We started with a 121-residue nanobody directed at an HMA domain-containing protein from Bacillaceae.

Target sequence: MMKAVLQIEPLGCAGCVKKIEDHLSQLNGVKSVNVFPQLGKVRMVFDQTKVNEERLEKTMSTLGFPVISIRN

Starting nanobody: EVQLVESGGGLVQAGGSLRLSCAASGRTSSILTMGWFRQAPGKERTFVARIVVSNGYTYYADSVKGRFTISRDNAKNTVYLQMNSLKPEDTAIYYCAAIVRTSSRSASRYWGQGTQVTVSS

Co-folded model of the target and the binder:
Amino acid sequence: MMKAVLQIEPLGCAGCVKKIEDHLSQLNGVKSVNVFPQLGKVRMVFDQTKVNEERLEKTMSTLGFPVISIRN
Amino acid sequence: EVQLVESGGGLVQAGGSLRLSCAASGRTSSILTMGWFRQAPGKERTFVARIVVSNGYTYYADSVKGRFTISRDNAKNTVYLQMNSLKPEDTAIYYCAAIVRTSSRSASRYWGQGTQVTVSS
């Protein structure tokens, strides 16, 4: 299992949080998704043999929440 | 390498309307999102609205939903914030923001200088 924190712009809407949680959680290999909207952080736990950071970043970009940086 | 210039702030009575503009210049082809944040006196800068350049999706803070509308003129690299039904609580400095792609996995946030909006009761 691998941990990552995706930095995005801060969010101010509950629908934004739910959209992010729902789409990331459906990816095969994602174990947990925690969104901190005022900080603009998405904390992830995932199986790195099934999903990688590039796939997480692309998912966020497609939703319209571009990833500024990733920390492990 | 991206500059953002806001305009359209001012003094307005409660219930009134204002339209803010933000013109982007420089390396505008790498802009991923544009949007607005605001900062009231003594408070932190908070999200107001965002528009996604590639698909036009818009997002709003719950406190402004239904009253504010963000839009973009692609030809001019300009975003607008139409603010209707203004309340004294909307009084703040409004900042334009852009997220600009810097590499395949990173981006940078750019800010304008801000424009004052004052809503009197």
């Amino acid at each position: 299992m691998m941990k990552a924190v995706l930095q995005i712009e801060p969010l101010g809407c509950a629908g934004c949080v739910k959209k992010i949680e729902d789409h990331l959680s459906q990816l095969n290999g994602v174990k947990s998704v925690n969104v901190f909207p005022q900080l603009g952080k998405v904390r992830m736990v995932f199986d790195q043999t099934k999903v990688n950071e590039e796939r997480l970043e692309k998912t966020m970009s497609t939703l319209g929440f571009p990833v500024i940086s990733i920390r492990n | 390498e991206v500059q953002l210039v806001e305009s359209g702030g001012g003094l307005v009575q409660a219930g009134g309307s204002l339209r803010l503009s933000c013109a982007a210049s420089g390396r505008t082809s790498s802009i991923l999102t544009m949007g607005w944040f605001r900062q009231a006196p003594g408070k932190e800068r908070t999200f107001v609205a965002r528009i996604v350049v590639s698909n036009g999706y818009t997002y709003y803070a719950d406190s402004v939903k239904g009253r504010f509308t963000i839009s973009r003129d692609n030809a001019k690299n300009t975003v607008y914030l139409q603010m209707n039904s203004l309340k004294p609580e909307d009084t703040a400095i409004y900042y334009c923001a852009a997220i600009v792609r810097t590499s395949s996995r990173s981006a940078s946030r750019y800010w304008g200088q801000g424009t004052q909006v004052t809503v009197s009761s």

Numbering runs sequentially along each chain, without an antibody scheme. All structures and effects here come from a prediction model, and real binding may differ.

The nanobody lay across the target's loops around E9 and G64. From CDR1, L32 and T33 rested against target P66, while framework residues F37, F47 and D62 covered the target's stretch from E9 to C13. In CDR2, R50 formed a salt bridge with target E9, and Y59 reached toward target C16 and K19. CDR3 ran alongside the target strand at I68. Each round mutated the best design so far, which we call the parent.

## Round 1: CDR2 and CDR3

Y59D, I99L, R105F and S106T together gave a large predicted loss. The model could not place this variant reliably. In the parent, Y59 lay against target C16 and F65, I99 touched target E9, P66 and I68, and R105 paired with target E54. With these changed at once, along with the peripheral S106, no single mutation could be blamed.

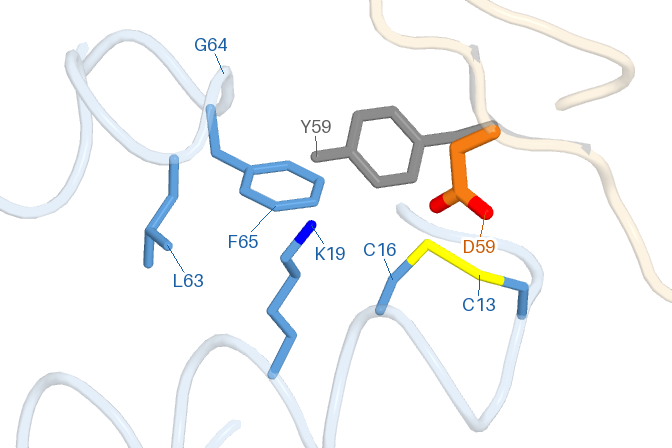
Y59D on the parent's pose near target C16, K19 and F65, with the old side chain gray, the new one orange and target residues blue. Throughout, dashed lines are the polar contacts of just the one model drawn; the description keeps to bonds found in a majority of the models.

## Round 2: CDR2 and CDR3

The pair R50K and R101Q was expected to enhance affinity. K50 kept the salt bridge to target E9 and added a hydrogen bond to the backbone of target G64. Q101 gave up the arginine's salt bridge with target E57 and found no lasting partner. The new hydrogen bond may have outweighed that loss, though neither mutation was tested alone. This became the parent.

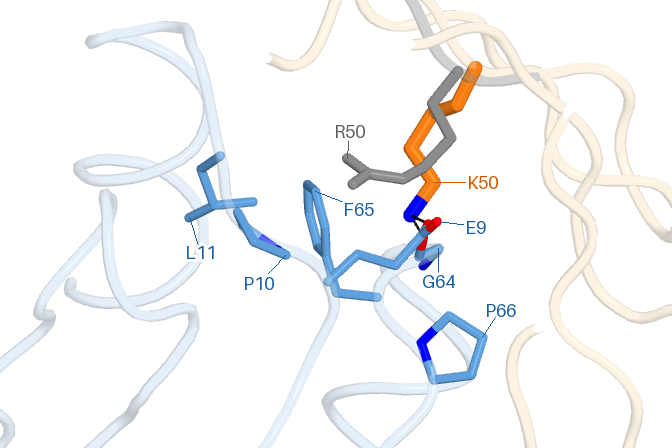
R50K beside target E9, G64 and F65.

## Round 3: CDR3

I99Y alone was computed to be unfavorable. The tyrosine still met target E9 and I68, but no longer P66. Although K50 gained contact with target F65, the binder's T33, F37 and F47 lost contact with target P66, E9 and L11, respectively. The larger ring apparently disturbed its neighbors in this setting, and the parent stayed.

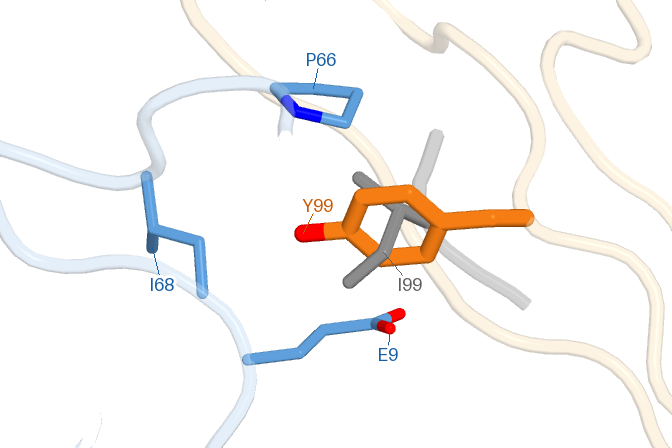
I99Y among target E9, P66 and I68.

## Round 4: CDR1 and CDR2

Combining L32V, K50F and Y59E was expected to reduce affinity sharply. No dependable pose emerged. Phenylalanine at 50 could supply neither the charge for target E9 nor the hydrogen bond to target G64, a plausible cause. However, L32 was also shortened beside target P66, and the Y59 ring was removed from beside target C16.

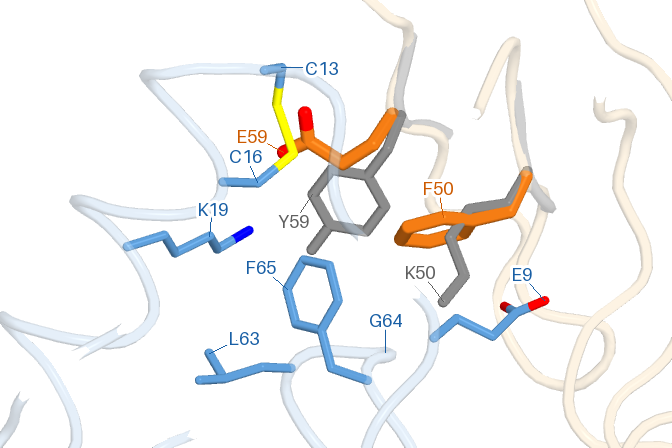
K50F and Y59E on the parent's pose, near target E9, C16, K19 and G64.

## Round 5: CDR2 and CDR3

K50R, Y57I and I99Y brought a predicted gain. The nanobody shifted on the target. R50 held both E9 and the G64 backbone while leaning against F65. I57 skimmed target T62 through G64, where the tyrosine had only grazed K19, and Y99 settled against target E9, P10 and I68. Binder T33 now hydrogen-bonded to target E9, while CDR1 let go of P66.

So the tyrosine that was unfavorable alone fitted within this combination, perhaps because of the shift. All three mutations were carried forward.

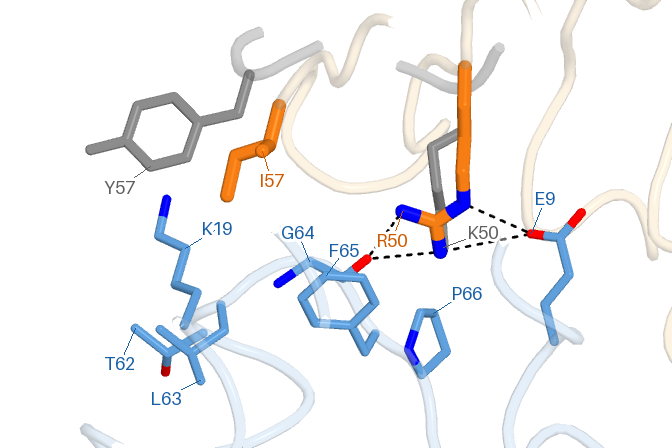
K50R and Y57I near target E9, K19 and T62 through F65.

## Round 6: CDR3

With S104T and R105W, the predicted loss was large. The binding position became uncertain. In the parent, S104 barely reached target I68 and R105 rested on target S69. A bulky tryptophan or a branched threonine might have upset the loop, but such modest contacts do not explain the result.

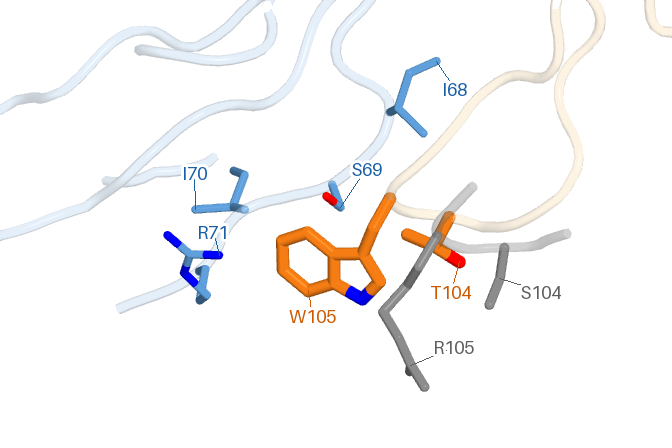
R105W and S104T on the parent's pose, beside target I68 through R71.

## Round 7: CDR1 and CDR3

T33R, R105L and R109K were computed to be strongly unfavorable. The model found no convincing placement. Two mutations touched the network around target E9: T33 had hydrogen-bonded to it, and R109 had formed a salt bridge with it while bonding to the backbone of target P10. A long arginine at 33 may have crowded the site, and lysine at 109 offers fewer hydrogen-bonding options.

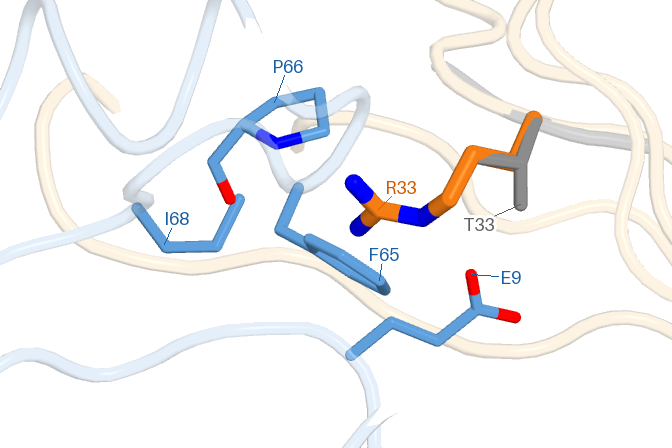
T33R on the parent's pose, near target E9, F65, P66 and I68.

## Round 8: CDR2 and CDR3

A large predicted loss followed R50N, I57E, Y59F and A107L. The pose could not be trusted. Asparagine lacks the reach and charge that R50 brought to target E9, and phenylalanine lacks the hydroxyl that Y59 offered the backbone of target L63. The set also put a charge at 57 and more bulk against target I68, so the cause remained open.

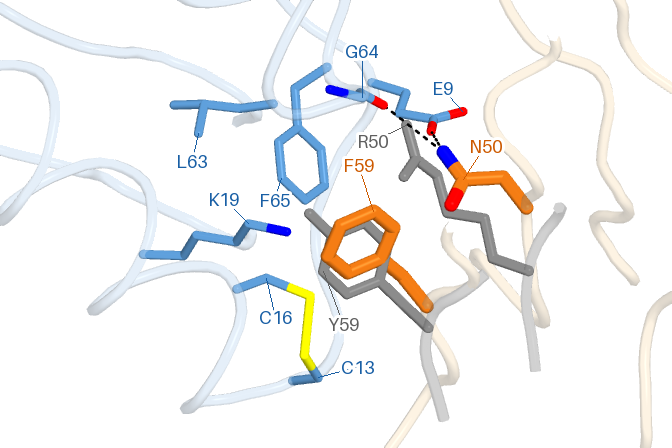
Y59F and R50N with target E9, C16, K19, L63 and G64.

## Round 9: all three CDRs

L32Q, Y59H, Y99R and R105Y were expected to reduce affinity greatly. The model settled on no clear arrangement. Y99 had covered target E9, P10 and I68, and arginine there would add a positive charge to a site already served by R50 and R109. That was one possible problem, alongside the smaller ring at 59, next to target C16 and K19.

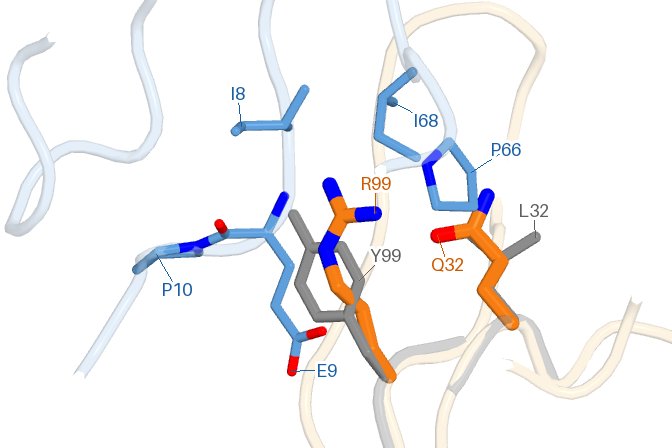
Y99R and L32Q on the parent's pose, near target E9, P10, P66 and I68.

## Round 10: CDR1 and CDR3

The set T33N, Y99L, S106T and A107L proved highly unfavorable in the calculation. It yielded no reliable complex. The three CDR3 positions all bordered target I68, so trading the ring for leucine while enlarging 106 and 107 may have spoiled that fit. T33N also altered a hydrogen-bond partner of target E9.

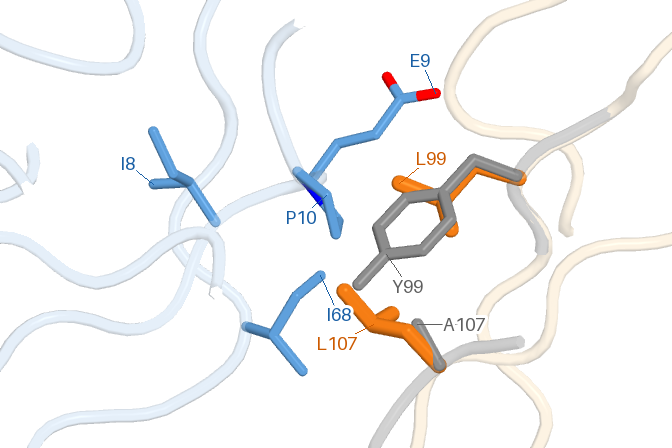
Y99L and A107L on the parent's pose, beside target I8 through P10 and I68.

## Round 11: CDR3

Y99L with A107V produced a large predicted loss. Here we could see the consequences, because the nanobody took up a shifted pose. L99 touched target P66 in place of P10, V107 remained against target I68, and CDR1 returned to P66, much as at the start. Meanwhile, the hydrogen bonds from T33 to target E9 and from R50 to target G64 disappeared. This suggested that tyrosine at 99, alanine at 107, or both supported the parent's arrangement.

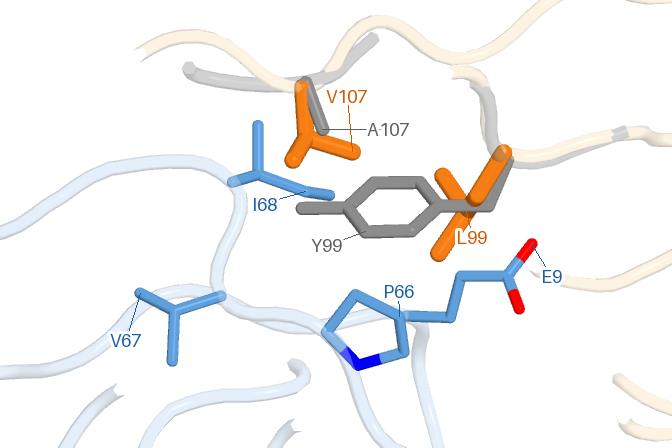
Y99L and A107V near target E9 and P66 through I68, with the old binder laid onto the new pose.

## Round 12: CDR2 and CDR3

N55Y, Y59F, Y99N and R105Y were computed to be very unfavorable. The model was unsure where this variant sat. N55 and Y59 had hydrogen-bonded to the backbone of target S61 and L63, and both bonds were put at risk. Asparagine at 99 also offered much less surface to target P10 and I68.

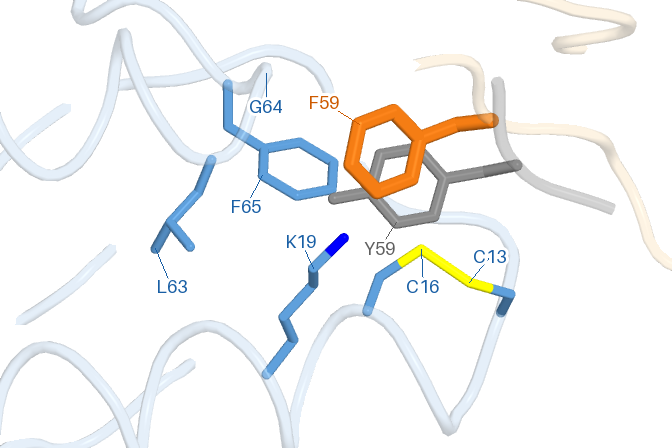
Y59F near target C16, K19, L63 and F65.

## Round 13: CDR1 and CDR2

For L32F, R50S and I57L, the predicted loss was again large. No pose stood out. L32 and I57 had touched the target only lightly, which made R50S the likeliest suspect: serine is too short and too neutral to link target E9 and G64 as arginine did.

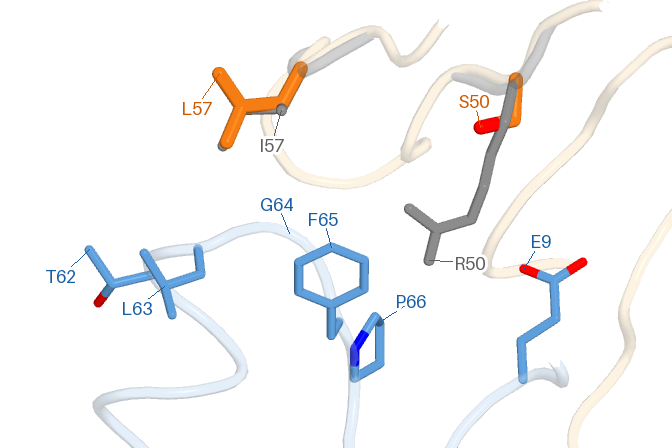
R50S and I57L on the parent's pose, near target E9 and T62 through F65.

## Round 14: CDR2 and CDR3

I57Y, Y99L, R105S and A107I were expected to reduce affinity steeply. The placement was too uncertain to read. As in rounds 10 and 11, leucine at 99 came with a larger residue at 107, both next to target I68. That pairing seemed poorly suited, although its halves were never separated.

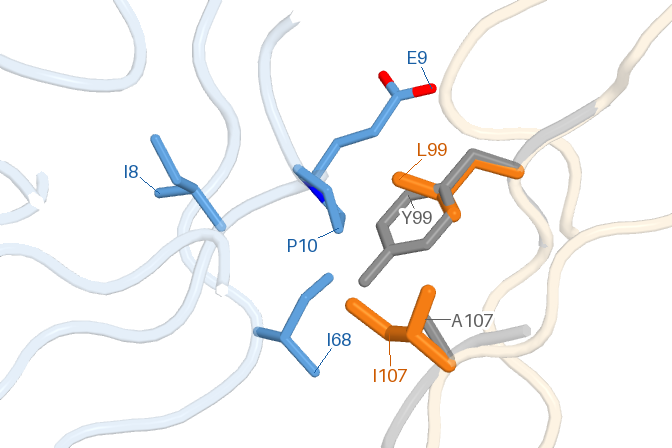
Y99L and A107I on the parent's pose, near target E9, P10 and I68.

## Round 15: CDR2

Y59D by itself was computed to be favorable. The tyrosine had lain against target C16, K19 and F65 and hydrogen-bonded to the L63 backbone. Aspartate kept the C16 contact and formed a salt bridge with K19, which apparently more than repaid the lost ring. The same mutation had appeared in round 1, on a different parent and with other changes, so a combination's predicted loss need not condemn each member. D59 joined the parent.

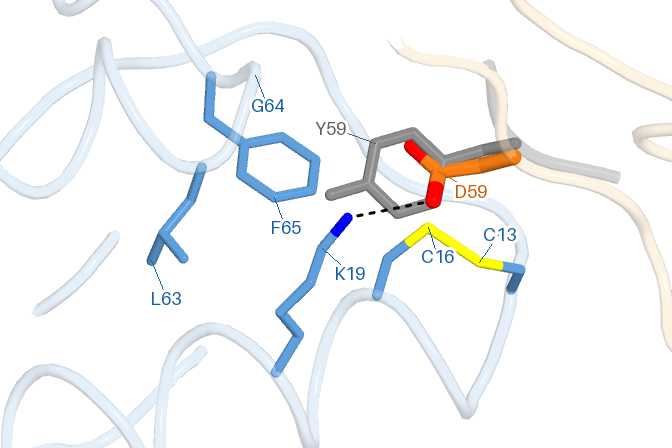
Y59D beside target C16, K19, L63 and F65.

## Round 16: CDR2 and CDR3

Together, R50N, Y99N, S106A and R109F led to a heavy predicted loss. The model could not seat the nanobody with confidence. Both arginines that paired with target E9 were gone, as was the ring spanning target I8 through P10 and I68. Stripping so much from one site probably explained the result.

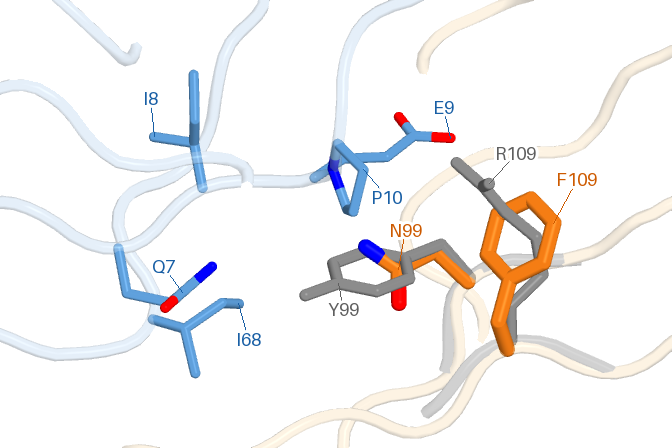
Y99N and R109F on the parent's pose, near target I8 through P10 and I68.

## Round 17: CDR3

R105Y alone left predicted affinity essentially unchanged. The arginine had rested on target S69, whereas the tyrosine just brushed I68 and S69. The positive charge therefore seemed dispensable here, and we kept the parent.

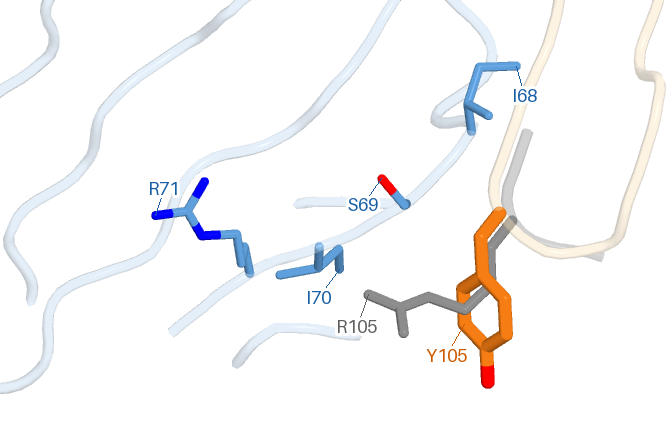
R105Y beside target I68 through R71.

## Round 18: CDR2 and CDR3

V52A, Q101R, S104R and R105Y were expected to enhance affinity. R101 hydrogen-bonded to the backbone of target V67 and I68, where glutamine had made no stable contact. A52 stayed against target G64, R104 only grazed target I68, and Y105 lay on target S69. Elsewhere, L32 regained target P66 and N55 bonded to the backbone of target T62. The new backbone bonds offered a plausible explanation, but no mutation could claim the gain alone. All four were kept.

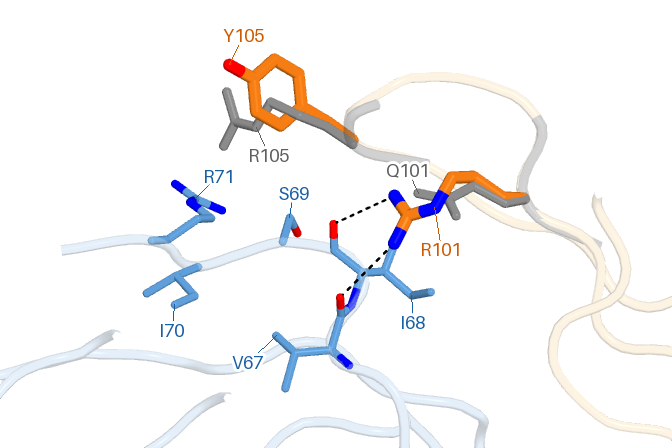
R105Y and Q101R alongside target V67 through R71.

## What the target wants

The round 18 design was the best overall, with a confidently modelled interface and a large predicted gain over the start. It carried V52A, Y57I, Y59D, I99Y, S104R and R105Y, while positions 50 and 101 had returned to arginine.

Final nanobody: EVQLVESGGGLVQAGGSLRLSCAASGRTSSILTMGWFRQAPGKERTFVARIAVSNGITDYADSVKGRFTISRDNAKNTVYLQMNSLKPEDTAIYYCAAYVRTSRYSASRYWGQGTQVTVSS

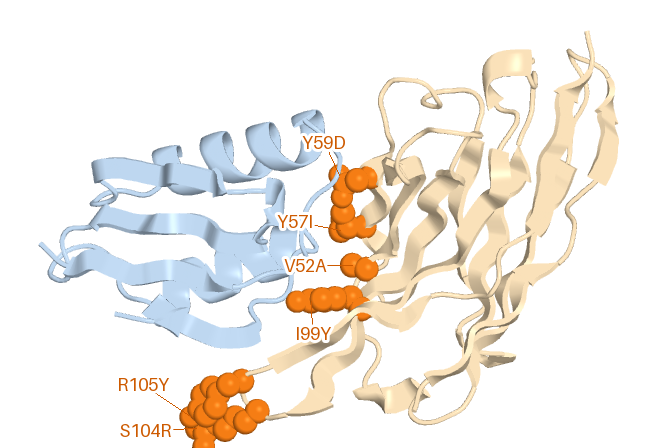
The final complex, with the target pale blue, the binder pale orange and side chains that differ from the start as orange spheres.

The predictions favored a binder built around target E9, with long, positive side chains at 50 and 109 and a small hydrogen-bonding threonine at 33. They favored aspartate at 59, opposite target K19, the only gain traced to a single mutation. The target's P10 and I68 suited tyrosine at 99, provided it came with R50 and I57, and alanine at 107 completed the fit against I68. Exposed target backbone at S61, T62, G64, V67 and I68 accepted hydrogen bonds from N55, R50 and R101. Position 105 tolerated either arginine or tyrosine.

The predictions argued against removing the positive charge at 50, replacing Y99 in its settled pose, or enlarging 107. Those warnings all came from combined mutations, so they apply most firmly to the clusters around target E9 and I68 as a whole.